The site on the DUF4375 domain-containing protein from Aliicoccus persicus posed a problem of mixed chemistry. Its largely helical surface interspersed acidic side chains, which need water or polar partners, with aromatic and aliphatic groups, which tend to favor burial.

Target sequence: MDKLLVKANATADDKWNRLVDALYSEESFDNVALNHLLTSLDFYNEVASGGFEGVLEAYEEQIDEDGINATKEAIAESLNYIDADRAAGIVSSTFPTLKNAMEKYDRALENRELTQVQEEGFVITFNNVMKKYRNLGEGYLHDKIVNFISENDQELFSIE

The starting design was a helical minibinder of 94 residues: MRRRFLREILRRFRAVMRRIFRLVFHAPEDEENERFKELIYEGHREFGGNPIEMFLMFLEEAPDRLEYYYEQLSEDEQEDLLEFVEIFEEELRR

All structures and changes in binding described here were computed predictions, and none was measured. Each trial mutated the binder's parent sequence, meaning the best design up to that point.

## Trial 1: Arg7Leu/Gly48Ser

Binder Arg7, in helix 1, formed a salt bridge with target Glu53, hydrogen-bonded to Tyr105 and lay against Phe122. The binder's loop residue Gly48 grazed target Asn45 and Ala48. Arg7Leu/Gly48Ser was predicted to be harmless, but offered no gain and was not kept. Leu7 had no lasting contact, while Ser48 hydrogen-bonded to target Tyr44 and binder Arg4 gained a backbone hydrogen bond with Glu119. These gains may have offset the loss.

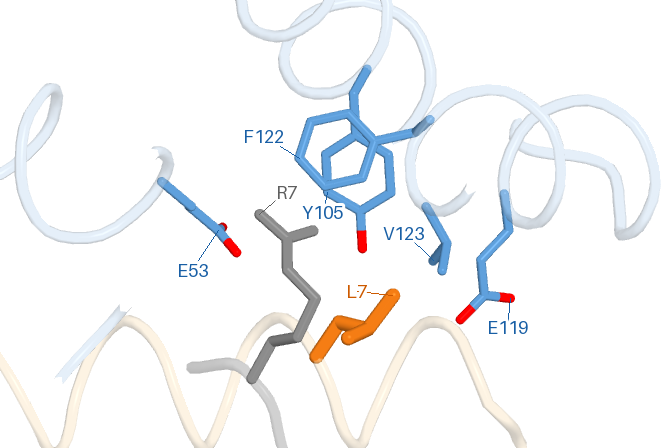
Arg7Leu is shown with the old side chain in gray, the new one in orange, and target Glu53, Tyr105 and Phe122 in blue. Throughout, dashed lines are the polar contacts of just the one model drawn; only those that persist from model to model count as bonds in the text.

## Trial 2: Arg18Glu/Arg45Pro

Binder Arg18, in helix 1, paired with target Glu46. Arg45, in helix 2, paired with target Asp13, rested on Trp16 and hydrogen-bonded to Asn17. Replacing them was predicted to be severely harmful, and the binder could not be placed reliably. Glutamate probably faced repulsion, and proline may have disrupted the helix, but their effects were not separated.

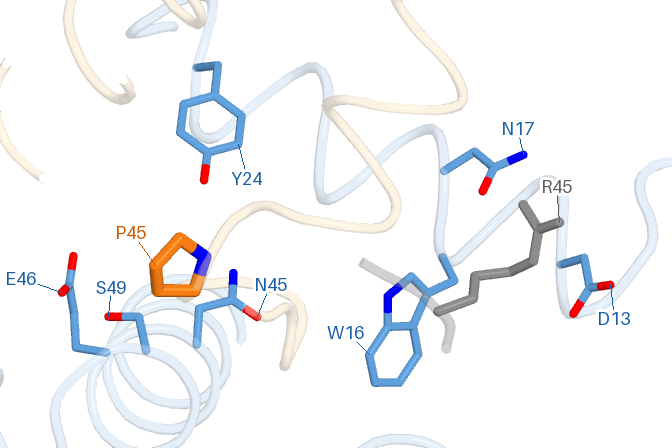
Arg45Pro is overlaid on the parent's pose near target Asp13, Trp16 and Asn17.

## Trial 3: Arg7Met/Tyr41Glu/Arg45Met

This trial replaced the arginines paired with target Glu53 and Asp13, along with Tyr41 of helix 2, which covered target Asn17 and Val20 and hydrogen-bonded to Asp21. The combination was predicted to be very harmful. No dependable binding arrangement emerged, plausibly because the binder had shed positive charge and brought a carboxylate toward an acidic surface.

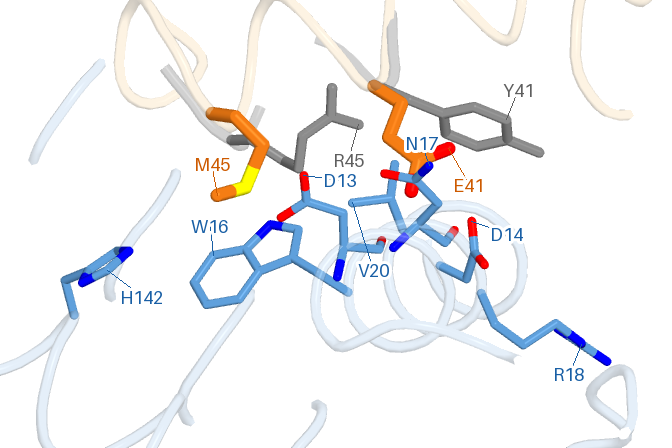
Arg45Met and Tyr41Glu are overlaid on the parent's pose beside target Asp13, Trp16, Asn17 and Val20.

## Trial 4: Arg14Lys/His26Tyr

In binder helix 1, Arg14 lay across target Ser49 and Gly50 and paired with Glu57, while His26 touched target Ser25. These mutations were predicted to be strongly harmful. Lys14 paired with target Glu46 instead, and Tyr26 only skimmed the surface. Target Glu57 lost its contact with binder Arg11 and paired with binder Arg7. Charge alone may not have replaced arginine's reach and flat guanidinium group, although the tyrosine could also have contributed.

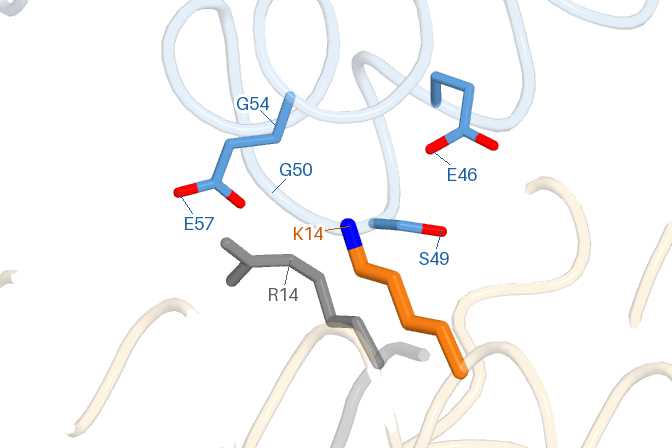
Arg14Lys appears with target Glu46, Ser49, Gly50 and Glu57.

## Trial 5: Arg4His/Arg22His

Both positions lay in helix 1, where Arg4 touched target Leu109 and Arg22 formed a salt bridge with target Glu26. The histidines were predicted to be harmless, and the parent sequence stayed. His4 contacted target Tyr105 and Leu109, whereas His22 hardly reached the target. The Glu26 salt bridge therefore seemed dispensable, unless the added packing compensated.

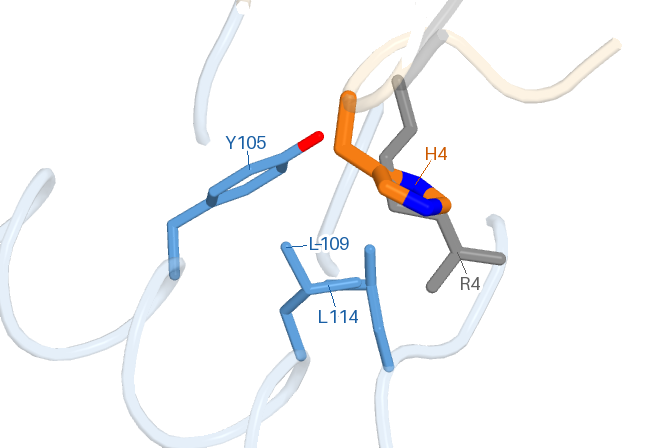
Arg4His is shown beside target Tyr105, Leu109 and Leu114.

## Trial 6: Arg4Glu/Arg45Tyr

Here the arginine against target Leu109 became glutamate, and the one engaging Asp13, Trp16 and Asn17 became tyrosine. The predicted effect was harmful. Glu4 touched target Leu114 and made a backbone hydrogen bond with Glu119, but sat close to that residue's negative charge. Tyr45 merely brushed target Asp13. Repulsion and the lost helix 2 contacts were both plausible causes.

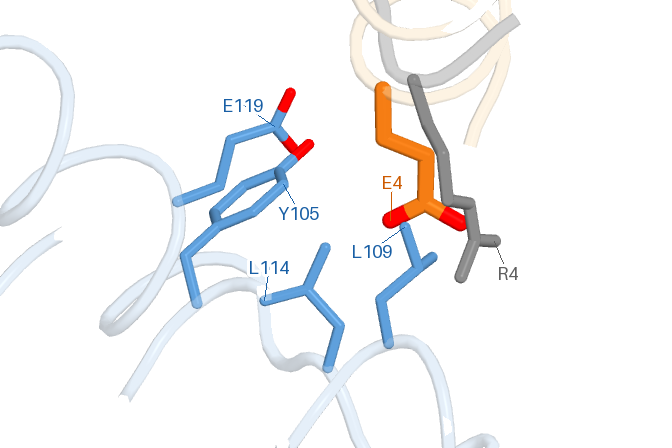
Arg4Glu appears among target Tyr105, Leu109, Leu114 and Glu119.

## Trial 7: Arg11Lys/Arg18Ala/Ile40Leu

In helix 1, Arg11 leaned on target Glu57 and Arg18 paired with Glu46; in helix 2, Ile40 grazed target Val20. Together, the mutations were predicted to be very harmful. Lys11 formed a salt bridge with Glu57, but Ala18 and Leu40 held no persistent contacts, and binder His26 left target Ser25. Losing the Glu46 salt bridge was a likely cost, though it was not isolated.

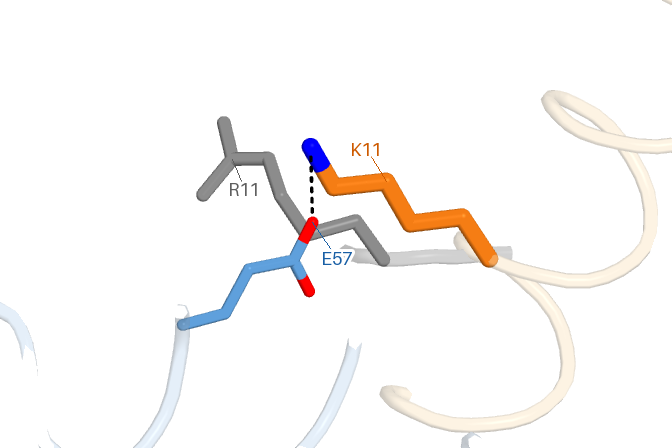
Arg11Lys is drawn with target Glu57.

## Trial 8: Arg4Lys/Tyr41Trp

Binder Arg4 touched target Leu109, and Tyr41 engaged target Asn17, Val20 and Asp21. Exchanging them for lysine and tryptophan was predicted to be neutral, so neither was retained. Lys4 still met Leu109. Trp41 covered Asn17 and Val20 and hydrogen-bonded to the Asn17 backbone instead of Asp21, suggesting that another aromatic ring could serve here.

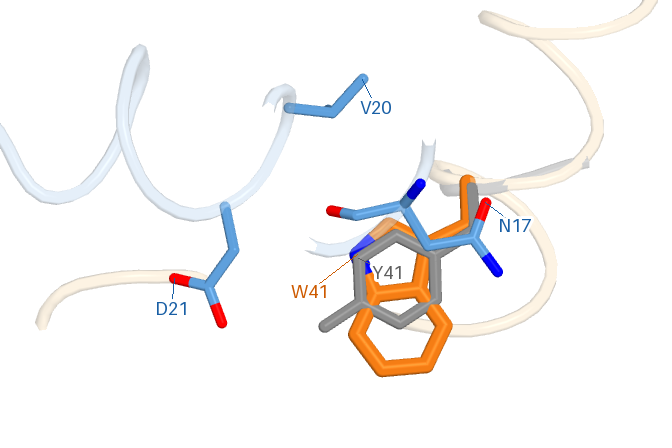
Tyr41Trp is shown with target Asn17, Val20 and Asp21.

## Trial 9: Arg14Met/Phe47Tyr/Gly48Glu

Binder Arg14 spanned target Ser49, Gly50 and Glu57, whereas Phe47 of helix 2 and the adjacent Gly48 made only glancing contacts around target Ala48. This set was predicted to be harmful. Met14 retained only Gly50, Tyr47 found no stable partner, and Glu48 hydrogen-bonded to target Tyr44. The missing salt bridge and added negative charge may have outweighed that bond.

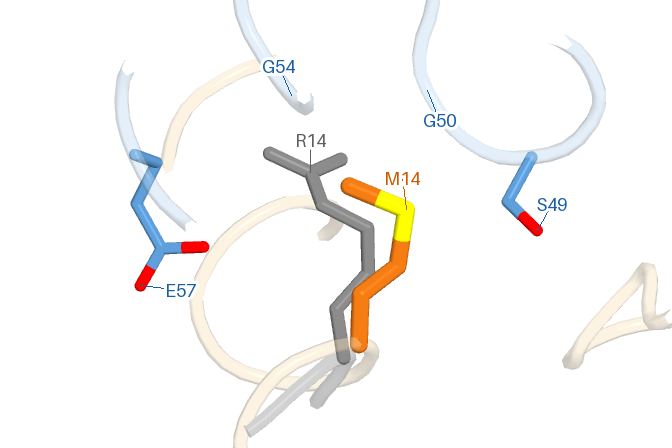
Arg14Met appears beside target Ser49, Gly50, Gly54 and Glu57.

## Trial 10: Arg45Gln/Pro51Leu

Binder Arg45 engaged target Asp13, Trp16 and Asn17, and Pro51, in helix 3, rested on target Ser49. The pair of mutations was predicted to be helpful and entered the parent sequence. Gln45 kept the same partners without the salt bridge. Leu51 stayed against Ser49 and added a backbone hydrogen bond to it. Leucine has the amide hydrogen that proline lacks, which offered a plausible explanation for the gain.

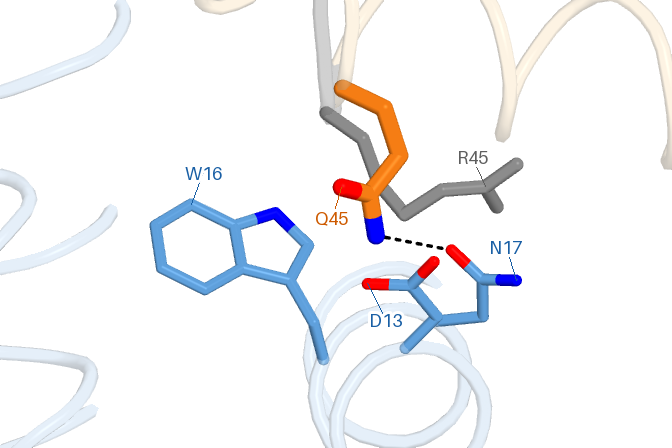
Arg45Gln is shown with target Asp13, Trp16 and Asn17.

## Trial 11: Arg3Lys/Gln45Tyr/Gly48Phe

Arg3 of helix 1, originally paired with target Glu119, now paired with Glu53 and lay against Tyr105 and Phe122. Binder Gln45 engaged target Asp13, Trp16 and Asn17, while Gly48 scarcely met the target. Changing all three was predicted to be highly harmful. Phe48 reached target Tyr44, but Lys3 and Tyr45 made only faint contacts, probably loosening separate parts of the interface. Tyr45 had engaged just as poorly in trial 6.

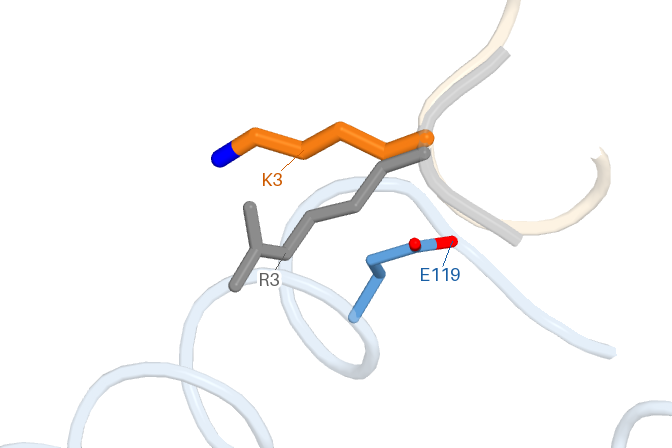
Arg3Lys appears near target Glu119, with the parent overlaid on the variant's pose.

## Trial 12: Arg4Ser/Gln45Arg

Serine replaced the arginine touching target Leu109, and arginine returned where glutamine had met Asp13, Trp16 and Asn17. This was predicted to be harmless, leaving the parent sequence unchanged. Ser4 contacted target Tyr105 and Leu109, with a backbone hydrogen bond to the former. Arg45 recovered the Asp13 salt bridge without evident benefit, hinting that Leu51 had supplied the gain in trial 10.

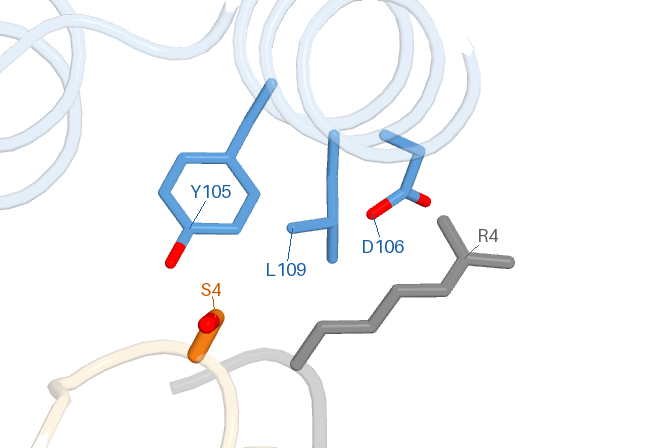
Arg4Ser is drawn beside target Tyr105, Asp106 and Leu109.

## Trial 13: Arg4Leu/Tyr41Ser

Binder Arg4 met target Leu109, while Tyr41 covered target Asn17 and Val20 and bonded to Asp21. A strongly harmful effect was predicted for their replacement. Leu4 spread across target Tyr105, Leu109 and Leu114, but Ser41 retained only Asn17. Binder Asn50 and Leu51 also lost their hydrogen bonds to target Ala48 and Ser49, respectively. Removing the ring may have unsettled the binder well beyond position 41.

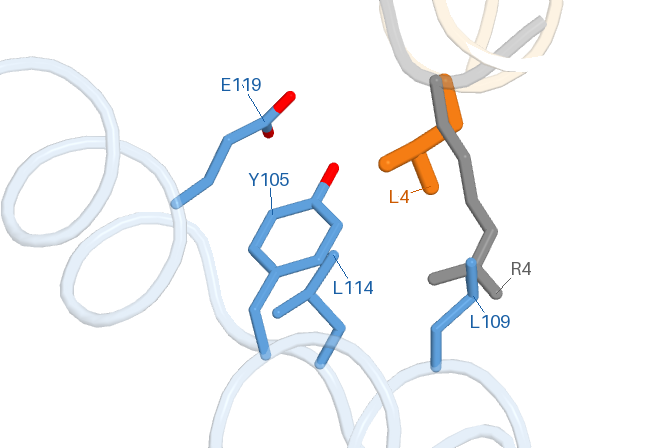
Arg4Leu appears with target Tyr105, Leu109 and Leu114, with the parent overlaid on the variant's pose.

## Trial 14: Arg3Phe/Tyr41Phe

Phenylalanine replaced both Arg3, which engaged target Glu53, Tyr105 and Phe122, and Tyr41, which hydrogen-bonded to target Asp21. The mutations were predicted to be helpful, and both were carried forward. Phe3 nestled among target Tyr105, Glu119, Phe122 and Val123, while Phe41 lay against Asn17, Val20 and Asp21. Covering the largely nonpolar patch around Phe122 probably repaid the lost salt bridge, although neither mutation was tested alone.

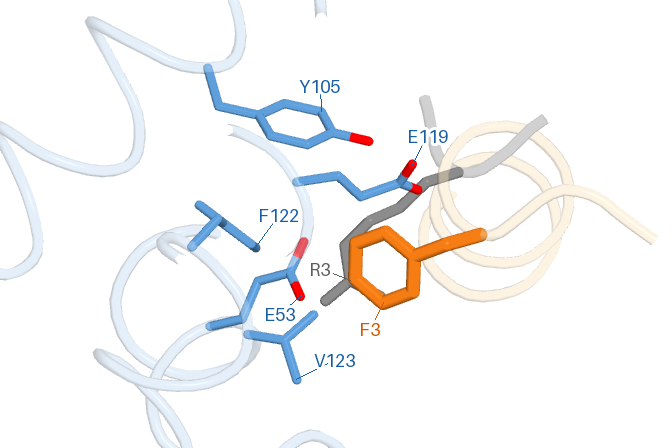
Arg3Phe is shown among target Glu53, Tyr105, Glu119, Phe122 and Val123.

## Trial 15: Arg14Lys/Phe41Asp

Binder Arg14 crossed target Ser49 and Gly50 to pair with Glu57, and Phe41 covered target Asn17, Val20 and Asp21. The substitutions were predicted to be severely harmful, with no trustworthy placement of the binder. Aspartate presumably sacrificed packing and repelled Asp21, while Lys14 had already accompanied a large decline in trial 4.

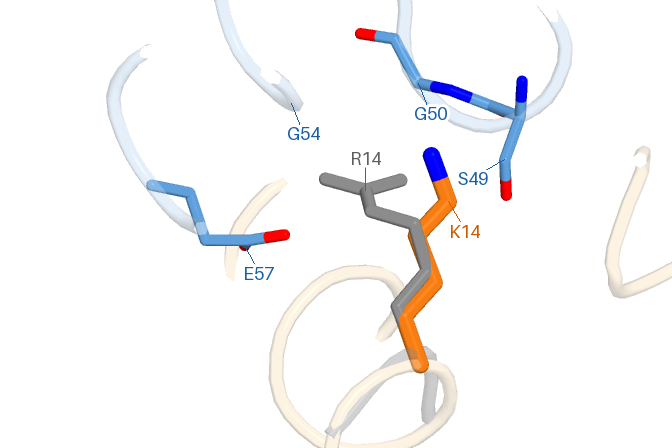
Arg14Lys is overlaid on the parent's pose near target Ser49, Gly50, Gly54 and Glu57.

## Trial 16: Phe3Val/His26Met

Binder Phe3 contacted target Tyr105, Glu119, Phe122 and Val123, while His26 touched target Ser25 and by now hydrogen-bonded to Glu26. This trial was predicted to be harmful. Val3 reached only Val123, and Met26 touched Ser25 and Glu26 without a hydrogen bond. Valine was probably too short to cover its patch, and the lost polar bond may have added to the cost.

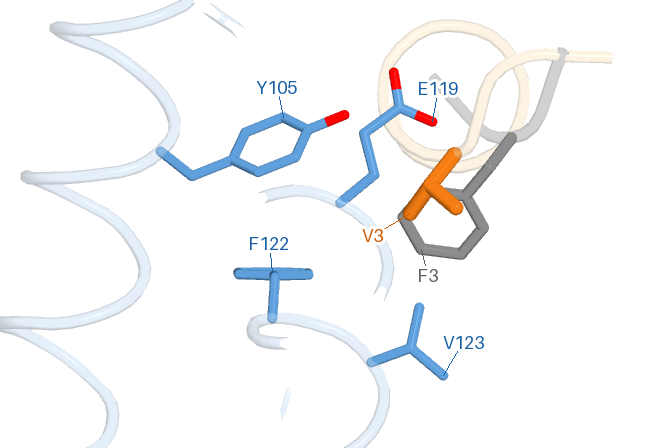
Phe3Val appears with target Tyr105, Glu119, Phe122 and Val123.

## Trial 17: Arg4Ser/Phe21Leu/His26Gln

Along binder helix 1, Arg4 touched target Leu109 and Leu114, Phe21 rested on target Tyr24, and His26 engaged target Ser25 and Glu26. Predicted to be helpful, the combination became the parent sequence. Ser4 met Tyr105 and Leu109, Leu21 preserved the Tyr24 contact, and binder Arg18 gained contact with target Ala58. Gln26 kept histidine's partners and added a hydrogen bond to the Tyr24 backbone. That bond was a plausible contributor, but the credit could not be divided.

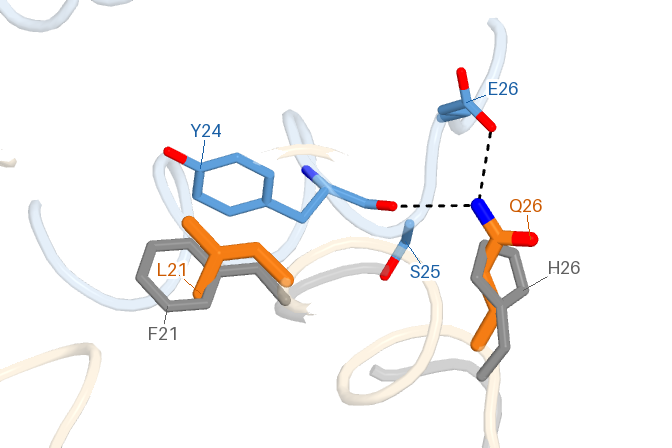
His26Gln and Phe21Leu are shown beside target Tyr24, Ser25 and Glu26.

## The resulting design

The best design came from trial 17 and carried Arg3Phe/Arg4Ser/Phe21Leu/His26Gln/Tyr41Phe/Arg45Gln/Pro51Leu. It was predicted to be far better than the starting design, with a confidently modelled interface.

Final sequence: MRFSFLREILRRFRAVMRRILRLVFQAPEDEENERFKELIFEGHQEFGGNLIEMFLMFLEEAPDRLEYYYEQLSEDEQEDLLEFVEIFEEELRR

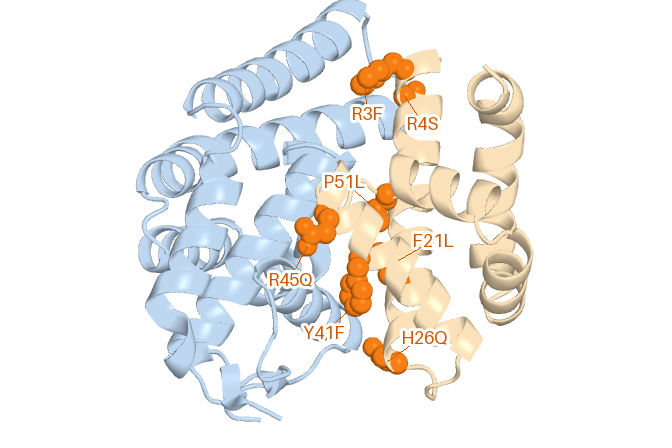
The whole complex is shown with the target in pale blue, the binder in pale orange and the mutated side chains as orange spheres.

## What the target wanted from a binder

The predictions favored a positively charged middle on helix 1, flanked by nonpolar packing. Binder Arg7, Arg11, Arg14 and Arg18 faced the target's acidic cluster of Glu46, Glu53 and Glu57. Every trial replacing Arg14 or Arg18 was predicted to be harmful, although other mutations always came along, whereas Arg7 was once replaced without net cost.

On one flank, the favored residue at binder position 3 was phenylalanine, large enough to span target Tyr105, Phe122 and Val123. On the other, position 41 appeared to need an aromatic ring over target Asn17 and Val20, with the hydroxyl optional. Binder Leu21, Phe25 and His44 surrounded target Tyr24, though the latter two were never varied.

Glutamine suited binder positions 26 and 45 as a hydrogen-bond partner, with arginine also acceptable at 45, and leucine at 51 allowed a backbone bond to target Ser49. Position 4 tolerated serine, histidine, lysine and arginine. The predictions argued against acidic residues at binder positions 4, 18 and 41, small side chains at 3 and 41, lysine at 14, and proline or tyrosine at 45, with each warning resting on mutations made in combination.